# Redesigning an antibody Fv against archaeal elongation factor 1-beta

The starting design was an antibody Fv modelled against archaeal elongation factor 1-beta, with its heavy chain (HC) and light chain (LC) closing around one target loop.

Target sequence: MAAQVIITFKIMPSSPEIDLKKIEKDAGKVLSKVGVIAKVETNPIAFGLKELLIYLVSDEAKGSPDEAEKELSKIKGVESVEIVDVRRTVEDEVKKFNK

Starting design: VH: QVQLVQSGAEVKKPGASVKVSCKASGYTITSYMMSWVRQAPGQGLEWMGVIFPSGITQYAQKLQGRVTMTTDTSTSTAYMELRSLRSDDTAVYYCARVLRSYLDVWGQGTTVTVSS VL: DIQMTQSPSSLSASVGDRVTITCRASEDISKILSWYQQKPGKAPKLLIYAASNLQTGVPSRFSGSGSGTDFTLTISSLQPEDFATYYCQQSLDTMTFGQGTKLEIK

Here is the predicted structure of the unmutated complex.
């Protein structure tokens, strides 16, 4: 049972007309080299803009989150990328049982 | 300190155009959307449009075809131009920085009077 | 466009009163709602963002609540400096403001 991390990437498109499905696909190509995408969400922001949240499960992604973030920022139509959460799955499961 | 400083008051005749400037300081103007809002005398706030960091714009349907919003990154200045002015365009015009979904910093306002 | 119906349009109250202003959206806007205060001759000032978050520097007597279509702004103990017009605002697809509530202090 290896320790895994869940990295949450927040991706903001440059305008509301940008195809988020295309960004998701392109981000998937970048992130699949680092780990497994567990979840994708979209949340409304303003003026028809939606942010894309991608939850990546990765083993010991050393410095890789920053490198992945940089690569995601190069995707056409992406205004910004931010890592908004990093947590360990084993640690989180232990917390649930250790009330 | 984040500030938006707008150009001075203008008096115009119907059919003319007006271009209001909004100089940003204390932040990078292309890191946030900028919205323009106007207020006719004694009336409420009316949204005019928004310009995205990319330069893409969205305008209120009522103003579509008459308004142009731009930014000049070299001078950190946003502009709003309203053409084919009518008397009911008399208002105070505000620029405001958009932080996510809300207008956190406002310019001091520019009074535009349209009269024959 | 999403219409914002604000009430009351005007209101008189005494210093120390609890004041509630309501805002209703014509469709579900989640928590994408803000409240602004405007004093005569001045630009509006942000009070509350994301329905319930108090902007930095705004007194704690101001609070906001709601989600979906129904929202409230509450001033728990009215002060003389709270004489102003208050606006709600949504920006889900376009941006629209309520018509405003003019608060007068007796």
């Amino acid at each position: 049972m290896a320790a895994q991390v869940i990295i949450t990437f927040k991706i903001m498109p440059s305008s509301p007309e940008i195809d988020l499905k295309k960004i998701e696909k392109d981000a998937g190509k970048v992130l699949s080299k680092v780990g497994v995408i567990a979840k994708v969400e979209t949340n409304p922001i303003a003026f028809g803009l939606k942010e894309l949240l991608i939850y990546l499960v990765s083993d010991e992604a050393k410095g890789s989150p920053d490198e992945a973030e940089k690569e995601l920022s190069k995707i056409k139509g992406v205004e910004s990328v931010e890592i908004v959460d990093v947590r360990r799955t084993v640690e989180d499961e232990v917390k649930k049982f250790n009330k | 300190q984040v500030q938006l400083v707008q150009s001075g008051a203008e008096v115009k005749k119907p059919g003319a155009s007006v271009k209001v400037s909004c100089k940003a300081s204390g932040y990078t103007i292309t890191s946030y959307m900028m919205s323009w809002v106007r207020q006719a005398p004694g009336q409420g706030l009316e949204w005019m449009g928004v310009i995205f960091p990319s330069g893409i714009t969205q305008y209120a349907q009522k103003l579509q075809g008459r308004v142009t919003m731009t930014t000049d990154t070299s001078t950190s200045t946003a502009y709003m131009e309203l053409r084919s002015l009518r008397s009911d365009d008399t208002a105070v015009y505000y620029c405001a920085r958009v932080l996510r979904s809300y207008l956190d910093v406002w310019g001091q306002g520019t009074t535009v009077t349209v009269s024959s | 466009d999403i219409q914002m119906t604000q009430s009351p349009s005007s209101l008189s109250a005494s210093v120390g009163d609890r004041v509630t202003i309501t805002c209703r959206a014509s469709e579900d806007i989640s928590k994408i709602l803000s409240w602004y205060q405007q004093k005569p001759g001045k630009a509006p000032k942000l009070l509350i963002y994301a329905a319930s978050n108090l902007q930095t520097g705004v007194p704690s007597r101001f609070s906001g609540s709601g989600s979906g279509t129904d929202f409230t702004l509450t001033i728990s103990s009215l002060q003389p400096e709270d004489f102003a017009t208050y606006y709600c605002q949504q920006s889900l697809d376009t941006m629209t403001f309520g018509q405003g509530t003019k608060l007068e202090i007796k």

All structures and binding outcomes here were computed rather than measured. Numbering is sequential along each chain, and residues without an HC or LC label belong to the target.

Target F47 sat in a pocket formed by HC M33, HC W47, HC V50, HC V98, LC S91 and LC M95. Its backbone hydrogen-bonded to HC Q58 and the backbones of LC S91 and LC L92, the latter also bonding to G48. Around this center, LC I32 and LC L92 rested on P44, and HC F52 on P16. HC R100 lay against I45 and formed a salt bridge with E51, close to the like charge of K10.

## 1. HC F52L/Q58M with LC D93F

This mutant was predicted to bind far worse than the start. It removed the ring on P16 and the amide bonded to F47, and put an aromatic group at the edge of F47 and G48. No reliable pose emerged to show which change mattered.

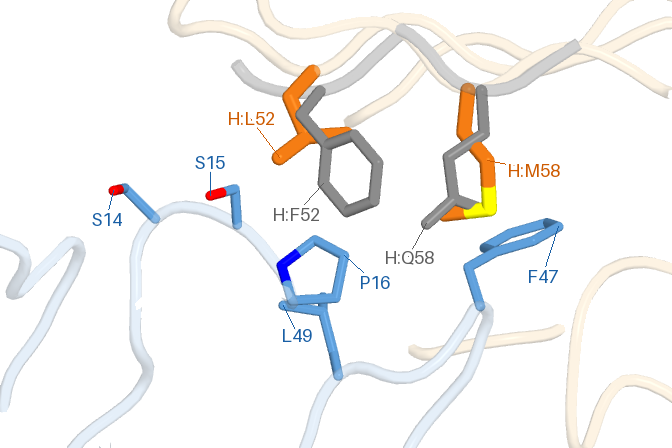
HC F52L/Q58M overlaid on the earlier pose near P16, F47 and L49, with old side chains gray, new ones orange and target residues blue. The close-ups each come from a single predicted structure, whose polar contacts are dashed; the discussion ignores those that don't recur across predictions.

## 2. HC P53I/Q58V/V98G

These replacements were expected to reduce affinity sharply, and left the docking uncertain. HC P53 had only grazed E79, but glycine took a side chain from the F47 pocket, and valine could not reproduce the hydrogen bond of HC Q58. Either loss might have contributed.

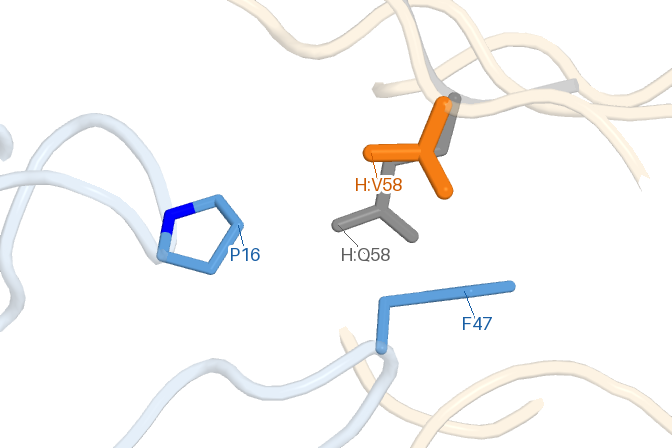
HC Q58V beside target P16 and F47.

## 3. LC D93V/M95V

This CDR-L3 pair scored far below the start and could not be placed with confidence. LC D93 had been peripheral, whereas LC M95 lined the F47 pocket. A short, branched valine may have lacked the reach of methionine.

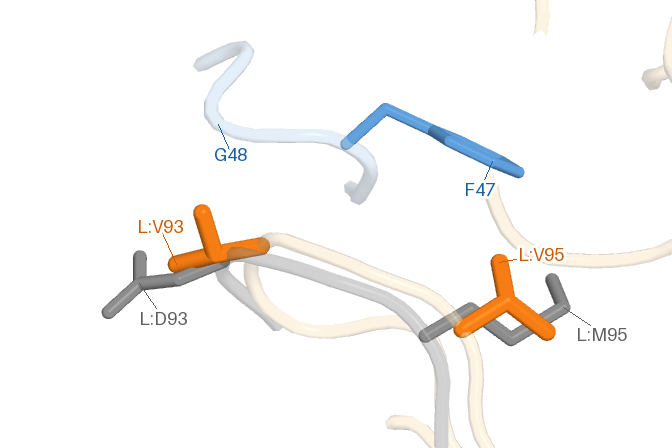
LC D93V/M95V near target F47 and G48.

## 4. LC L92F/D93Y

Two adjacent aromatics were predicted to destabilize the complex greatly. LC L92 had covered P44 while its backbone bonded to F47 and G48. The rings may have crowded this close approach, though there was no dependable pose to check.

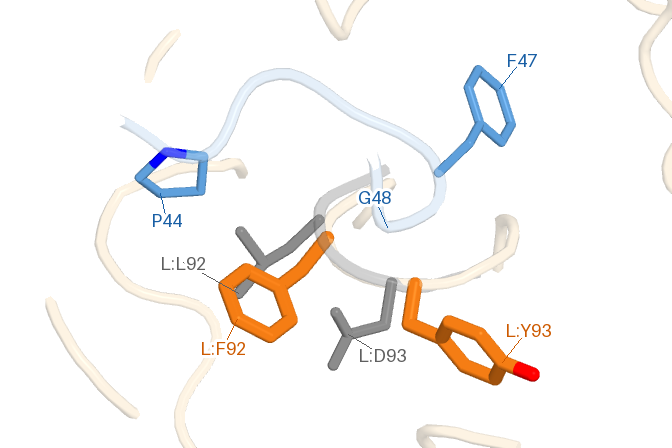
LC L92F/D93Y with target P44, F47 and G48.

## 5. HC V50M/I56T

This CDR-H2 pair was expected to hurt badly, and the start remained the current lead. HC V50 had pressed against F47, while HC I56 only brushed S15. Methionine may have overfilled the pocket, but the mutant gave no convincing pose.

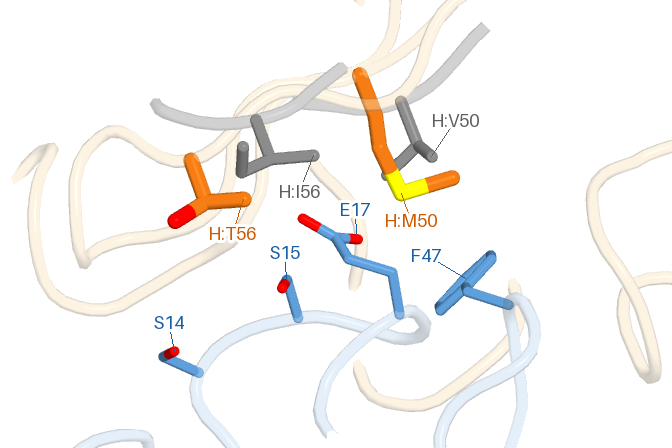
HC V50M/I56T near target S14, S15, E17 and F47.

## 6. HC F52L with LC L33F

This mutant was predicted to bind better and became the current lead. HC L52 lay against L49, a natural aliphatic partner, where phenylalanine had met P16. Nearby, HC P53 settled against E79 and HC S54 gained a hydrogen bond to the S14 backbone, although LC L92 lost its P44 contact.

The smaller side chain plausibly let CDR-H2 seat more closely. LC F33 made no lasting target contact, but an indirect contribution could not be excluded. Both replacements were carried forward.

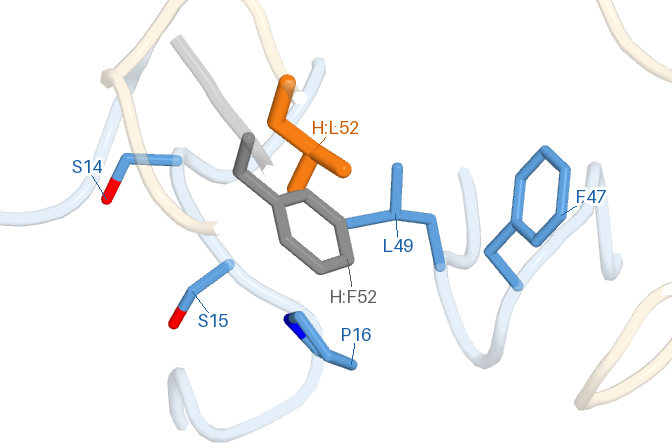
HC F52L among target S14, S15, P16, F47 and L49.

## 7. HC S101T with LC S91E

The pair scored far below the current lead, with no trustworthy pose. HC S101 had only skimmed I45 and A46, but LC S91 had met both the ring and backbone of F47. Burying a carboxylate beside that ring was probably costly.

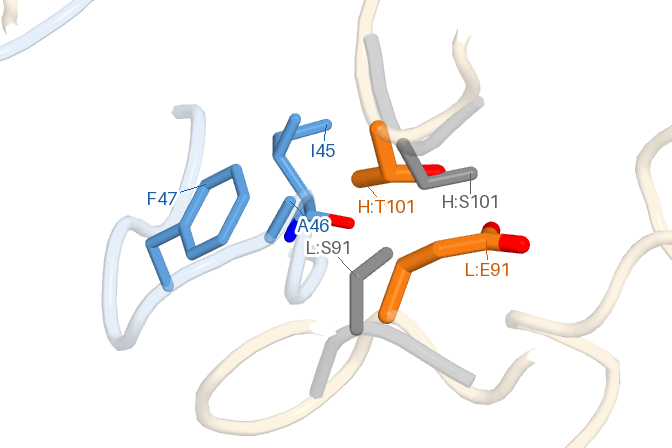
HC S101T and LC S91E overlaid on the earlier pose near I45, A46 and F47.

## 8. HC S101T with LC L92P

This combination was expected to reduce affinity. HC T101 now leaned on I45, LC P92 kept the backbone bonds to F47 and G48, and HC R100 gained a backbone bond to A46 while moving clear of K10. However, LC S91 shifted its packing from F47 to A46, so a disturbed pocket may have outweighed the gains.

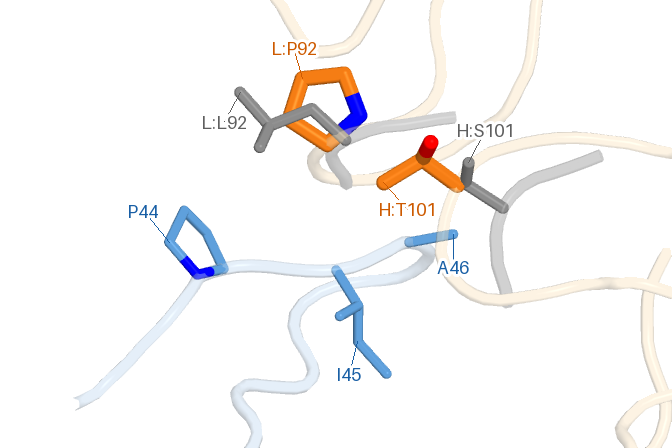
LC L92P and HC S101T beside target P44, I45 and A46.

## 9. HC P53K/V98F/R100Y

These replacements were predicted to destabilize the complex severely. HC K53 still lay against E79, and HC F98 reached A46 as well as F47, but LC S91 lost its packing on F47. HC Y100 gave up the E51 salt bridge and scarcely reached I45. Losing arginine was a plausible cause, though it was not tested alone.

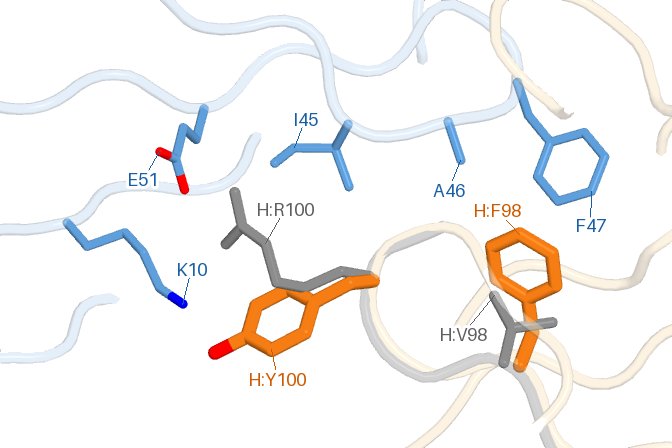
HC V98F/R100Y with target K10, I45, A46, F47 and E51.

## 10. HC S54T/I56L with LC S91Y

This mutant was predicted to bind far worse, and its placement was unresolved. The HC replacements were conservative, though they altered residues bonding to S14 and resting on S15. Tyrosine at LC 91 seemed the likelier problem, adding a large ring right beside F47.

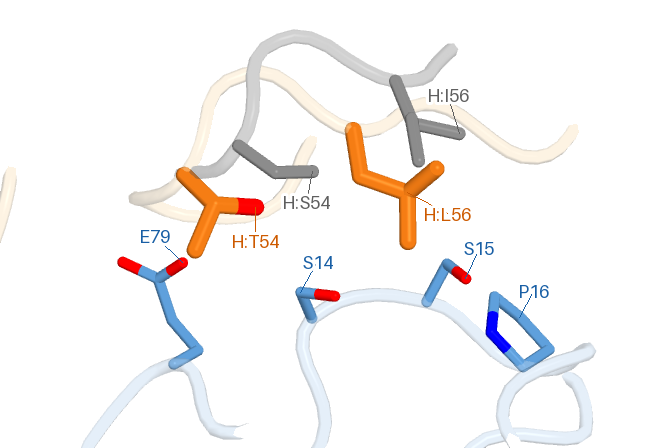
HC S54T/I56L near target S14, S15, P16 and E79.

## 11. HC L99R with LC L92F

Together these were expected to hurt. Neither residue at HC 99 held a steady target contact. LC F92 restored packing on P44 and kept the backbone bond to G48, but lost the one to F47. That may have been a poor exchange, or the added charge may have acted indirectly.

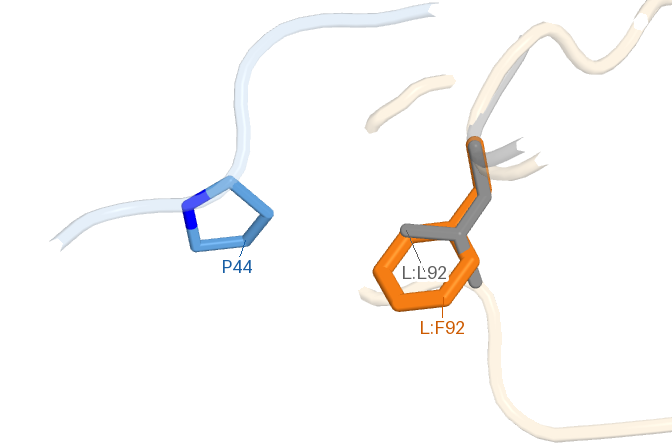
LC L92F beside target P44.

## 12. HC L52H/I56V

The mutant scored far below the current lead. HC H52 touched both P16 and L49, HC V56 stayed on S15, and LC L92 regained P44, while HC P53 came off E79. These contacts did not explain so large a drop, although a polar imidazole may have suited L49 less than leucine did.

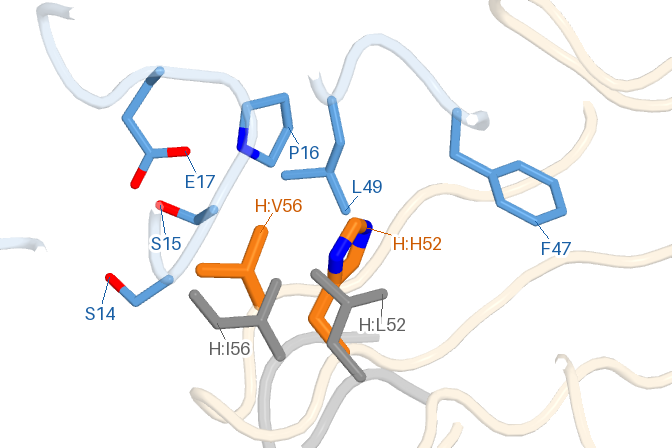
HC L52H/I56V among target S15, P16, F47 and L49.

## 13. HC S54Y with LC L92Y/M95Y

Three tyrosines were expected to reduce affinity greatly, and no credible pose was found. They replaced the serine bonded to S14, the leucine alongside F47 and G48, and a methionine lining the pocket. Crowding around F47 was a reasonable suspicion.

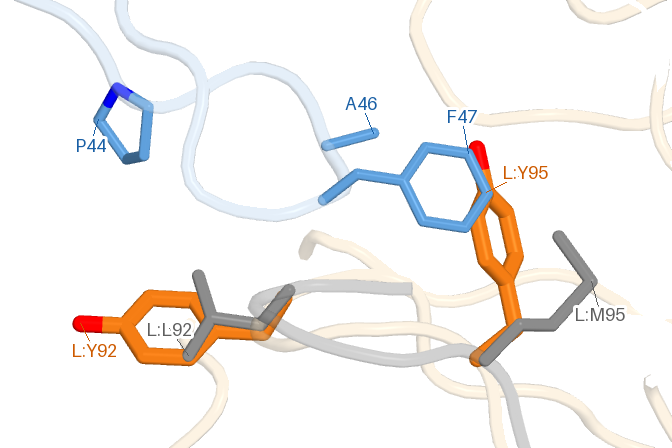
LC L92Y/M95Y overlaid on the earlier pose near P44, A46 and F47.

## 14. HC Q58K with LC I32T/L92F

This set was predicted to bind much worse. HC K58 bonded to the F47 backbone, which glutamine barely reached in the current lead, and LC F92 covered P44 with its backbone bonds intact. However, LC T32 nearly lost P44, and HC P53 left E79. The smaller, more polar threonine may have sacrificed useful hydrophobic packing.

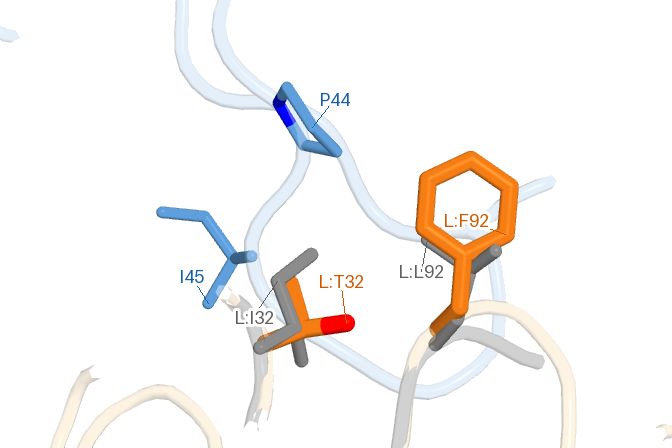
LC I32T/L92F near target P44 and I45.

## 15. HC S54Y/Q58M with LC S91M

This mutant scored below the current lead despite several new contacts. HC M58 packed against F47, LC M91 added A46 while holding F47, HC S101 bonded to the I45 backbone, and LC L92 regained P44. HC Y54 traded the S14 hydrogen bond for contact with E79. That trade, or strain from a larger residue at LC 91, may have been responsible.

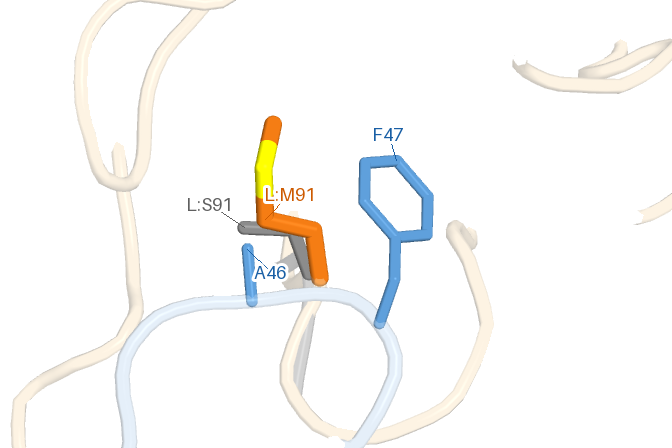
LC S91M beside target A46 and F47.

## 16. HC I56V/Q58M with LC D93T

These replacements were expected to enhance affinity, and all three entered the current lead. HC M58 turned a glancing contact with F47 into real packing, HC V56 stayed on S15, and HC S54 added packing against S14. LC T93 remained as peripheral as the aspartate.

Flexible, nonpolar methionine against an aromatic ring offered the simplest explanation. It was never isolated, however, and had also appeared in two lower-scoring mutants.

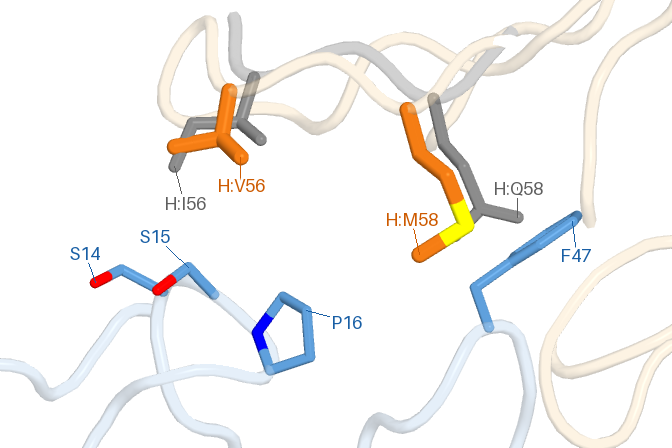
HC I56V/Q58M with target S14, S15, P16 and F47.

## 17. LC I32Q/S91E/T94D

This mutant was predicted to destabilize the complex heavily and had no reliable pose. It put a polar amide where isoleucine had covered P44, and two acids near F47. As in mutant 7, charge beside the pocket was a likely liability.

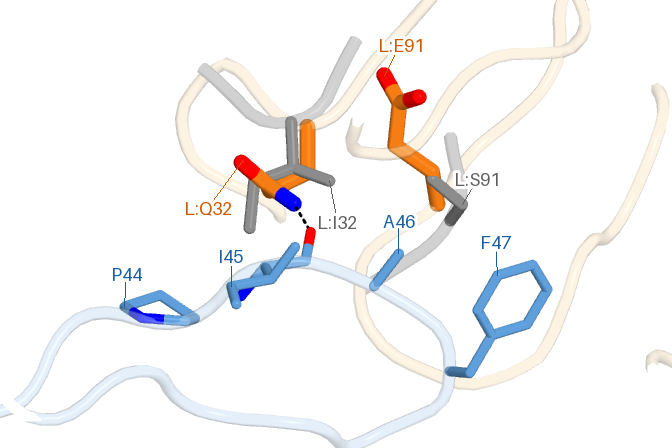
LC I32Q/S91E near target P44, I45, A46 and F47.

## The final design and what the target wants

The best design was mutant 16, carrying HC F52L/I56V/Q58M and LC L33F/D93T. It was predicted to bind far better than the start, with moderate confidence in the modelled interface.

Final design: VH: QVQLVQSGAEVKKPGASVKVSCKASGYTITSYMMSWVRQAPGQGLEWMGVILPSGVTMYAQKLQGRVTMTTDTSTSTAYMELRSLRSDDTAVYYCARVLRSYLDVWGQGTTVTVSS VL: DIQMTQSPSSLSASVGDRVTITCRASEDISKIFSWYQQKPGKAPKLLIYAASNLQTGVPSRFSGSGSGTDFTLTISSLQPEDFATYYCQQSLTTMTFGQGTKLEIK

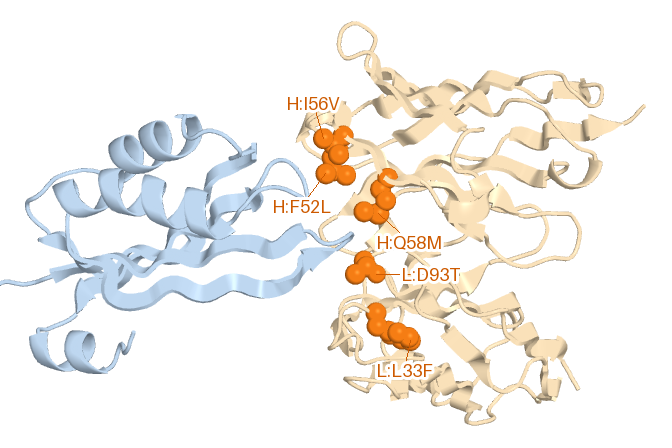
The final complex, with the target pale blue, the binder pale orange and side chains differing from the start as orange spheres.

The predictions favored a snug, largely nonpolar pocket for F47, built from HC M33, HC W47, HC V50, HC M58, HC V98 and LC M95. Beside it, they favored a small, neutral serine at LC 91 and leucine at LC 92, whose backbones held the F47–G48 loop. At the rim, the preferred residues were aliphatic at LC 32 for P44, HC 52 for L49 and HC 56 for S15, with HC P53 against E79, HC S54 bonding to S14, and HC R100 pairing with E51.

The predictions argued against acids or bulk at LC 91, aromatics at LC 92 and LC 93, and resizing the pocket residues HC V50, HC V98 and LC M95. Each warning came from combined replacements and so remained an inference. Extra contacts alone were not enough: both predicted improvements kept the original packing around F47 and the E51 salt bridge while refining the fit of CDR-H2.